A histidine in a loop, contacted by two binder helices at once, was the most distinctive residue of this site. It belonged to a bacterial dinitrogenase iron-molybdenum cofactor biosynthesis domain-containing protein, the target of an 88-residue minibinder. All structures and binding effects here were a prediction model's estimates, not measurements.

Target sequence: MKICLPTEGKNGLSEVVHNHFGSAKYFTIYDTSLKLIEIIKNDNEHHEHGSCNPVGSISKYNIDAIMTNGMGRRAVQKLNDDGIKVYLLDGNTVNEAIKNFETNKLTELTSENACGGHGCH

Starting binder: NNNHHDENIYYSNDELDMQISNAEMLLYSLRRARRGSRLKRQTRRELQEALRILRRMIRSARKHGKYKYYREMTRLYRQIVRALRRDQ

This is the structural model for those sequences.
């Protein structure tokens, strides 16, 4: 299972998680089966048209789940339609977030509870 | 600031939906963030960037006849501007 976390840098398990998925400088991908890490730079500087689509940026890495401190309903629906689950991030570091995930302590975001669970109208 | 003919850029519905979703999440985050916190300051910076992106998308949506998106993003843009003013 491959889990994608937004991170502020490239230090692996000790790295600080980033609050907002779309604005992260890096993504850290953890494979729970192989216990391997892959780090991707989020290269938004090459977006000639200013469009920020972090979902598209990770689509080629075969992600099974992402973690975030929040995500809008439309983005969650798009990810779920692609077979990607979304979890609320809990922890300050990658290692903490992974441990909290492996103990099943994390809340799954769905289109019903996304955007902070209050609707975005 | 190298803006080119922004209205000529075509955005897919998925791209527009993602940006709307991101901006709505940032507004929610702004309301919950503690005054004076790092999260509040980061969220404000990201909302300012979201305004720049929405401006381009609004112009493009109008030019390409995506009037539902044009109206929705224009309303969202104004909502963000008001929120940033209140949350000094």
């Amino acid at each position: 299972m491959k889990i994608c976390l937004p991170t502020e840098g490239k230090n692996g398990l000790s790295e600080v998680v980033h609050n907002h998925f779309g604005s992260a400088k890096y993504f850290t991908i953890y494979d729970t089966s192989l216990k391997l890490i892959e780090i991707i730079k989020n290269d938004n500087e090459h977006h000639e048209h200013g469009s920020c689509n972090p979902v598209g940026s990770i689509s080629k890495y075969n992600i099974d789940a992402i973690m975030t401190n929040g995500m809008g309903r439309r983005a969650v629906q798009k990810l779920n339609d692609d077979g990607i689950k979304v979890y609320l991030l809990d922890g300050n570091t990658v290692n903490e977030a992974i441990k909290n995930f492996e103990t099943n302590k994390l809340t799954e975001l769905t289109s019903e509870n996304a955007c902070g669970g209050h609707g975005c109208h | 600031n190298n803006n080119h003919h922004d209205e000529n850029i075509y955005y897919s519905n998925d791209e527009l939906d993602m940006q709307i979703s991101n901006a709505e999440m940032l507004l929610y985050s702004l309301r919950r963030a503690r005054r004076g916190s790092r999260l509040k300051r980061q969220t404000r910076r990201e909302l300012q960037e979201a305004l720049r992106i929405l401006r381009r998308m609004i112009r493009s949506a109008r030019k390409h006849g995506k009037y539902k998106y044009y109206r929705e993003m224009t309303r969202l843009y104004r909502q963000i501007v008001r929120a940033l003013r209140r949350d000094q």

That histidine, His20, met the binder's first and second helices. The first helix also ran along the target's Gly70 to Lys78, while the third reached its Arg74. Each round mutated the template, meaning the best design so far.

Round 1 tried Y28F in the first helix, where the binder's Tyr28 rested against the target's Cys115. The variant was predicted to match the template, which was kept. Phe28 touched Cys115 and the target's Cys120, so the hydroxyl seemed dispensable.

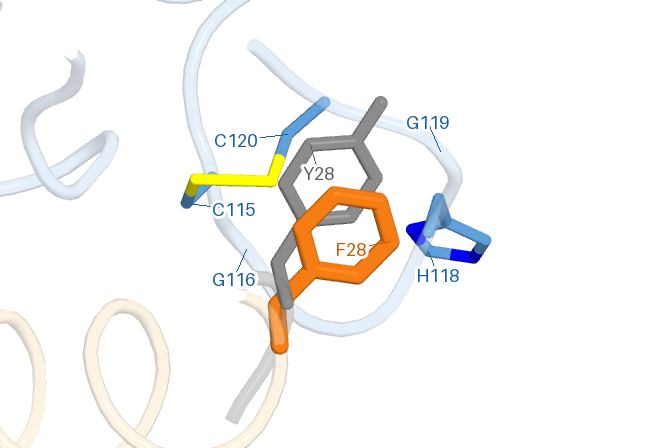
Y28F near the target's Cys115 and Cys120, with the old side chain gray, the new one orange and target residues blue. The close-ups each come from a single predicted structure, whose polar contacts are dashed; the text follows the consensus of the predictions, so the two can differ.

Round 2 made I9H in a binder loop, where Ile9 lay against the target's His49. The variant performed on par with the template in the prediction and was set aside. The histidine kept the same contact, suggesting that either side chain could supply it.

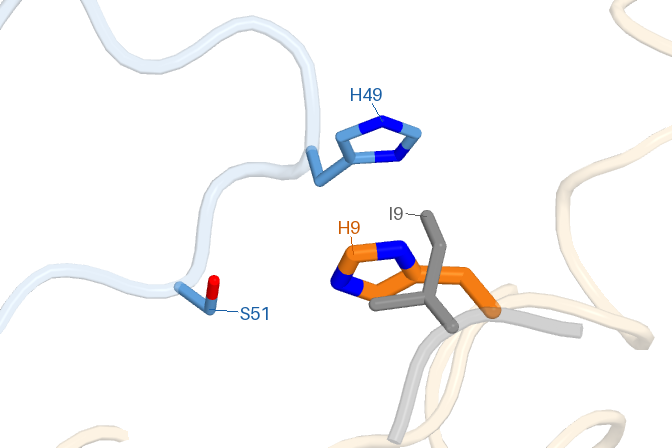
I9H beside the target's His49 and Ser51.

Round 3 introduced N22H at a first-helix asparagine with no lasting target contact. With it, the binder was predicted to bind more tightly, and this became the template. The new ring reached the target's Gly22, Ser23 and Cys52, and the binder's Glu46 gained a hydrogen bond to the target's His18. Histidine probably filled space that the smaller asparagine had left open.

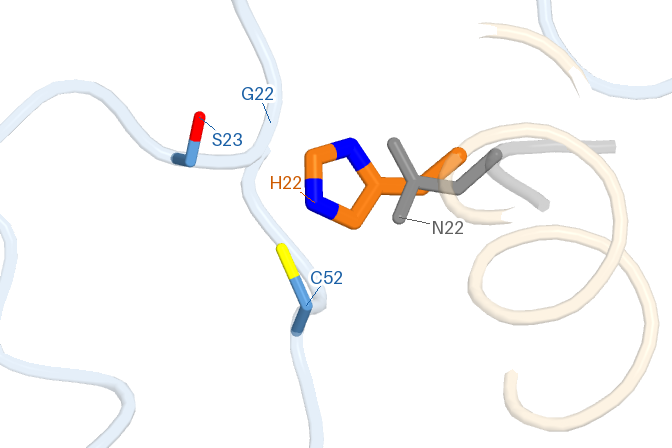
N22H with the target's Gly22, Ser23 and Cys52.

Round 4 tested E24T in the same helix, where Glu24 had no consistent partner on the target. The computed result was a tie, so the template stayed. Thr24 found no partner either, and although the binder adopted a different pose, this brought no evident advantage.

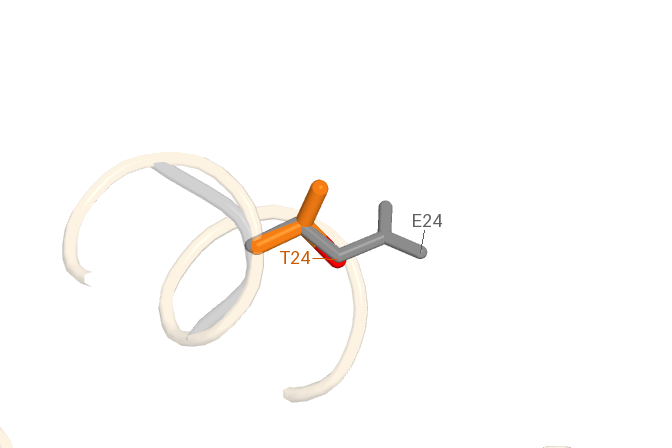
E24T, with the old binder laid onto the new pose and no target residue close enough to draw.

Round 5 made E15Y, replacing a first-helix glutamate that only grazed the target's His49, Ser51 and Asn53. The variant was predicted to perform far worse and was dropped. It could not be placed on the target with confidence. A bulky ring may have crowded this loop, but there were no reliable contacts to confirm that.

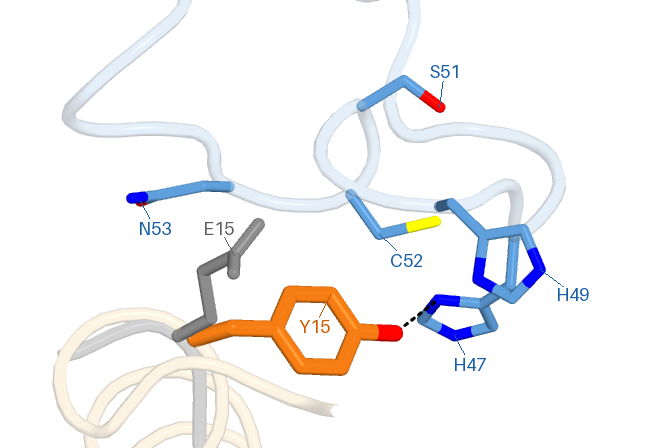
E15Y near the target's His49, Ser51 and Asn53.

Round 6 tried M25Y, midway along the first helix, where Met25 lay against the target's Gly70, Met71, Cys115 and Cys120. The modelled binder held the target far more tightly and became the template. Tyr25 traded Cys120 for the target's His20 and kept the other partners. Glycine leaves backbone exposed, and a broad, rigid ring plausibly covered this surface better than a flexible methionine. The gain came even though the binder's Gln19 and His22 lost touch with the target's Cys52.

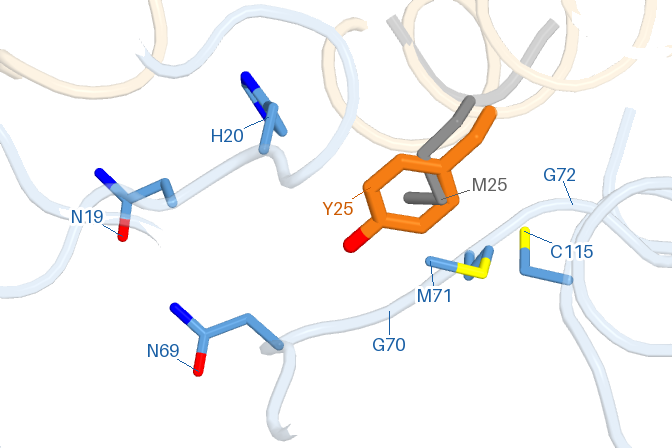
M25Y among the target's His20, Gly70, Met71 and Cys115.

Round 7 placed R31P in the first helix, at an arginine with no regular target contact. The template was predicted to remain the better binder and was retained. Proline made no contact either, but the binder's Ser29 lost its hydrogen bond and packing with the target's His20. Proline lacks the backbone NH that a helix needs, so it probably distorted the neighbouring turn.

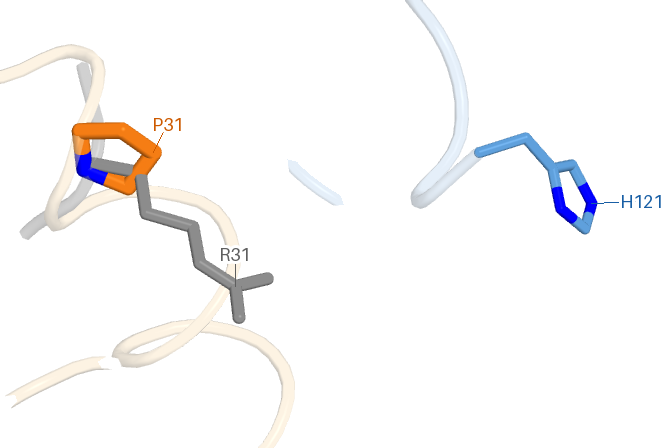
R31P with the target's His121.

Round 8 combined S21L, H22N, R31S and R38L. The binder's Ser21 had hydrogen-bonded to the backbone of the target's Gly72 and Ala75, and its His22 had touched the target's Gly22 and Ser23. Neither arginine had a persistent contact in this template. The variant performed far worse in the prediction and was discarded.

The pose shifted, Leu21 could not make the backbone bonds, and Asn22 reached only Gly22. The binder's Asp17 also lost its salt bridge to the target's Arg74. Losing the serine's bonds and undoing N22H were both plausible causes, but this round could not separate them.

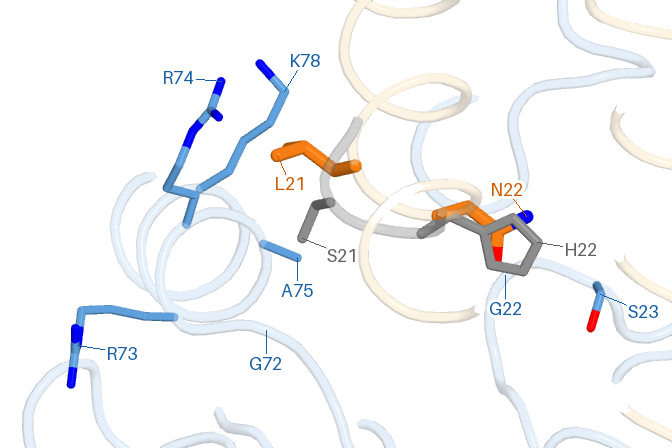
S21L and H22N with the target's Gly22, Ser23, Gly72, Arg74 and Ala75.

Round 9 combined M18W, S21D, S29E and Q79K. On the binder, Met18 had nestled against the target's Val55, Ala75 and Lys78, Ser21 had bonded to target backbone, Ser29 had bonded to the target's His20, and Gln79 had been free. Predicted binding was far weaker, and the template stood.

Trp18 spread over more of the target, Asp21 formed a salt bridge with its Arg74, and Lys79 hydrogen-bonded to its His118. However, Glu29 only brushed the target's His20, and the binder's Thr43 lost contact with that ring too. The new contacts may not have repaid the disruption there, although no single mutation could be blamed.

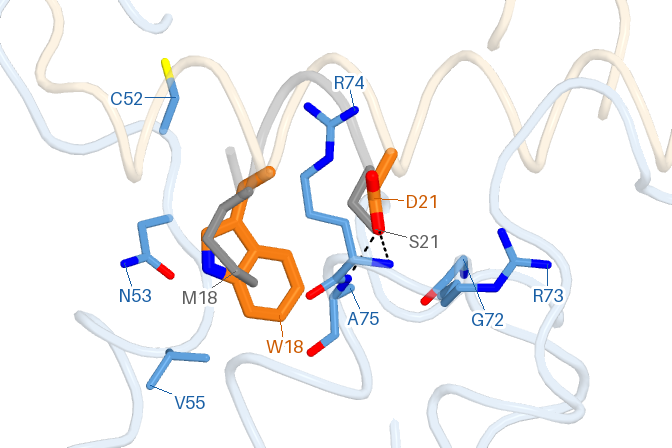
M18W and S21D with the target's Asn53, Val55, Gly72, Arg74 and Ala75.

Round 10 tried Y28W, with the binder's Tyr28 now resting on the target's Cys115 and Cys120. The variant was expected to equal the template and was not adopted. Trp28 kept both cysteines and added the target's Gly116, so a larger ring apparently fitted without offering more.

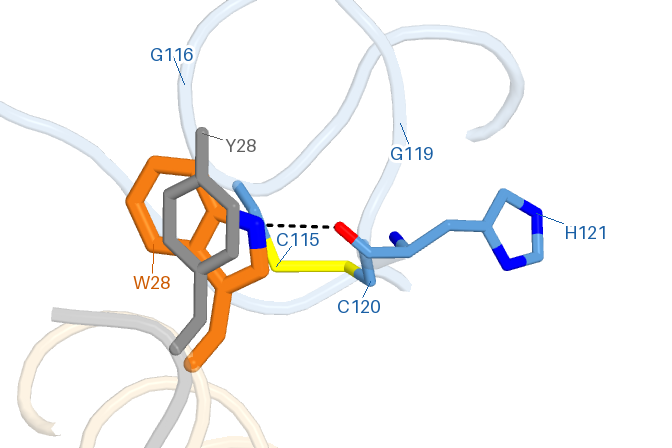
Y28W with the target's Cys115, Gly116 and Cys120.

Round 11 combined E15D, D17N, Y28F and R38A. The binder's Glu15 had skimmed the target's Ser51 and Asn53, Asp17 had formed a salt bridge with the target's Arg74, Tyr28 had lain on the cysteine pair, and Arg38 had been unengaged. The variant was predicted to perform better, and all four mutations entered the template.

Asn17 hydrogen-bonded to Arg74, Phe28 kept the cysteines, Asp15 stayed marginal and Ala38 made no contact. The binder's Met18 gained the target's Asn53 and Arg74, and its His22 now hydrogen-bonded to the target's Ser23. The helix may have seated more snugly, but the credit belonged to the set; Y28F alone had been neutral on the starting design.

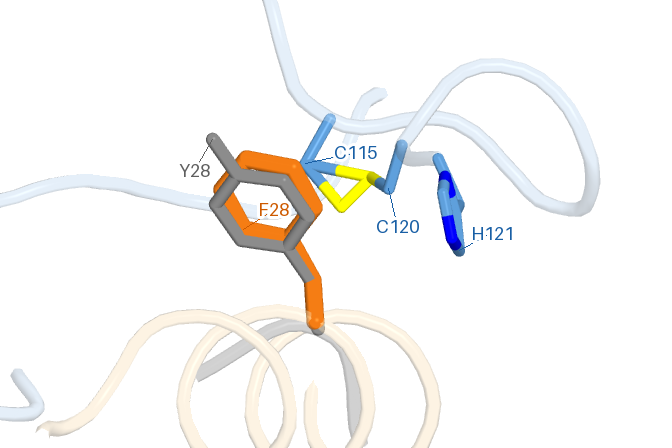
Y28F with the target's Cys115, Cys120 and His121.

Round 12 made L26R, at a first-helix leucine that packed against the target's His20. The binder was predicted to bind far less tightly, so leucine stayed. Arg26 held no stable contact, and the pose changed. A long, charged side chain was probably a poor substitute for a compact hydrophobic one against the histidine ring.

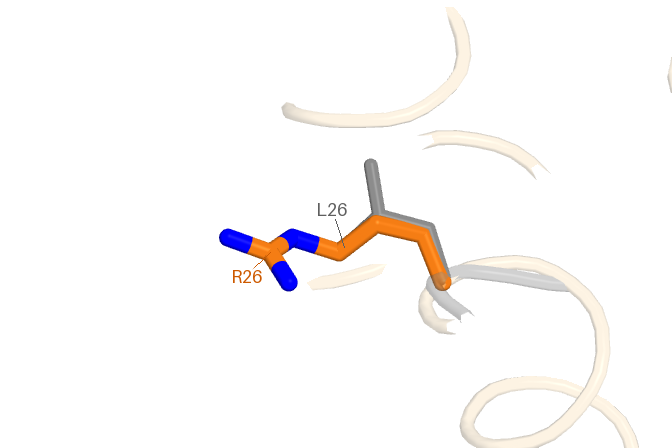
L26R, with the old binder laid onto the new pose and no target residue close enough to draw.

Round 13 tested E72Q in the third helix, where the binder's Glu72 formed a salt bridge with the target's Arg74. The computed comparison favored the template by a wide margin, and it was kept. Gln72 lost the contact, and the binder sat differently. Since glutamine is nearly the same size, the missing charge was the likely cause, perhaps more so with position 17 already neutral.

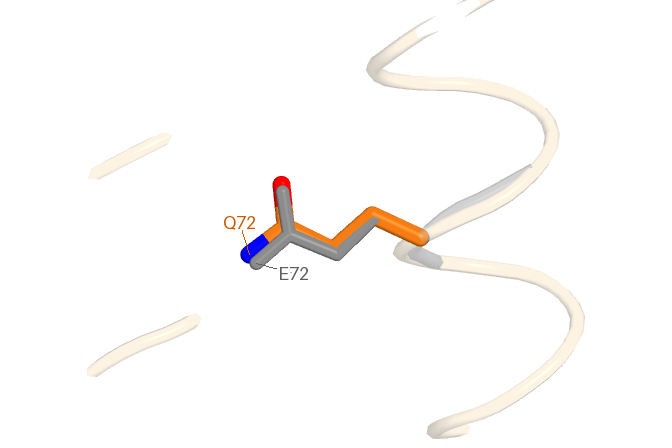
E72Q, with the old binder laid onto the new pose and no target residue close enough to draw.

Round 14 combined I9L, M18I, E24F and R31Y. The binder's Ile9 had touched the target's His49, and Met18 had lain among the target's Asn53, Val55, Arg74, Ala75 and Lys78. Glu24 by now hydrogen-bonded to the backbone of the target's Gly117, while Arg31 remained free. The variant performed far worse in the prediction and was rejected. No trustworthy pose emerged, leaving the cause open, though isoleucine lacks methionine's reach and a phenyl ring cannot replace that hydrogen bond.

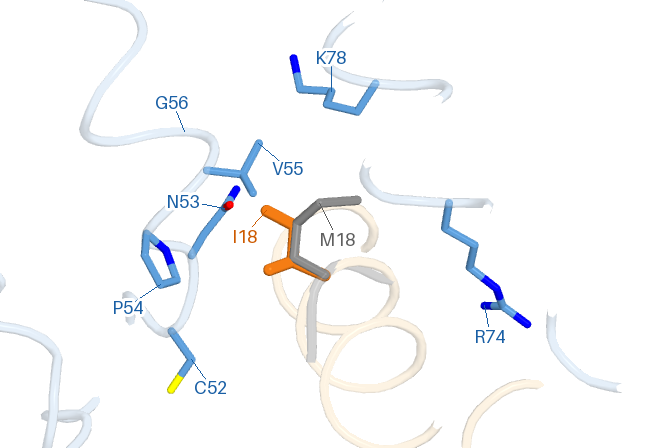
M18I, with the variant laid onto the earlier design's pose, near the target's Asn53, Val55, Arg74 and Lys78.

Round 15 tried F28T, where the binder's Phe28 covered the target's Cys115 and Cys120. Modelled binding was weaker, and phenylalanine stayed. Thr28 still touched both cysteines, while the binder's Met18 lost the target's Arg74. Threonine probably covered the pair less fully than the aromatic rings had, and it is also less at home in a helix.

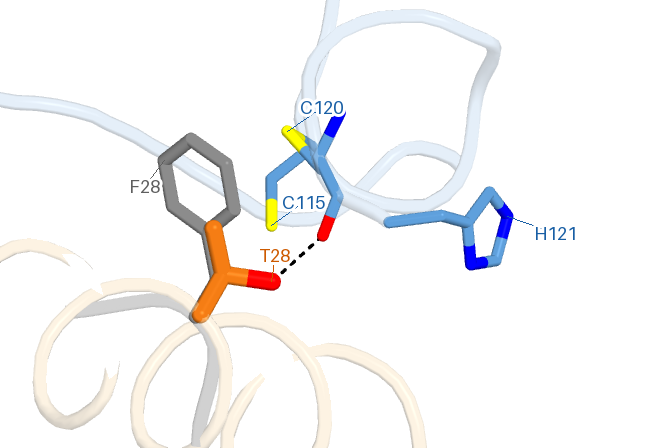
F28T with the target's Cys115, Cys120 and His121.

Round 16 made E24N, at the binder glutamate bonded to the backbone of the target's Gly117. The template was predicted to be much the better binder and was retained. Asn24 had no steady contact, and the pose changed. The shorter side chain may have failed to reach Gly117. E24T had been neutral before that bond existed, so this position's value seemed to depend on the surrounding design.

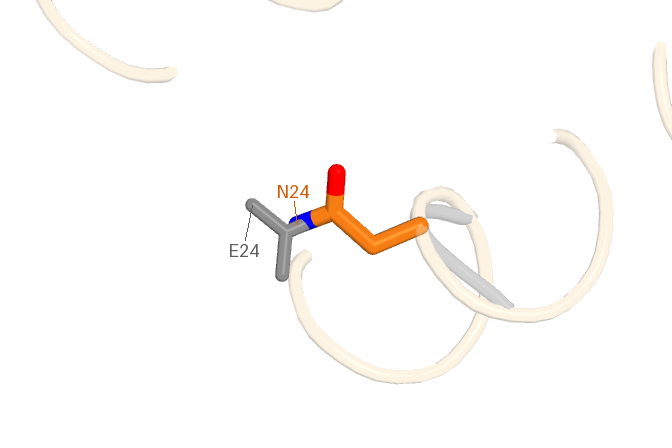
E24N, with the old binder laid onto the new pose and no target residue close enough to draw.

The best design overall was the template from round 11, carrying E15D, D17N, N22H, M25Y, Y28F and R38A. It had a confidently modelled interface and was predicted to bind far better than the start.

Final binder: NNNHHDENIYYSNDDLNMQISHAEYLLFSLRRARRGSALKRQTRRELQEALRILRRMIRSARKHGKYKYYREMTRLYRQIVRALRRDQ

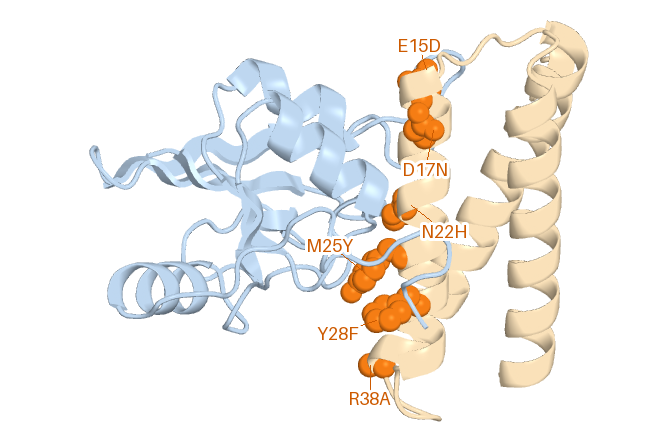
The whole final complex, with the target pale blue, the binder pale orange and side chains that differ from the start as orange spheres.

The predictions favored a binder that enclosed the target's His20, with Tyr25, hydrophobic Leu26 and Thr43 packing against it, and Ser29 and Glu46 supplying hydrogen bonds. They preferred histidine at binder position 22, facing the target's Gly22 and Ser23, and an aromatic ring at 28, over its Cys115 and Cys120. The target's Arg74 was best served by a negative charge at binder position 72, while a neutral amide was acceptable at 17. Glu24 was worth keeping once it reached the target's Gly117. The binder's flexible Met18 and small, polar Ser21 also carried the interface, although they were only mutated in combinations.

The predictions argued against tyrosine at binder position 15, arginine at 26, threonine at 28 and proline at 31, and against collecting new contacts at the expense of those around the target's His20.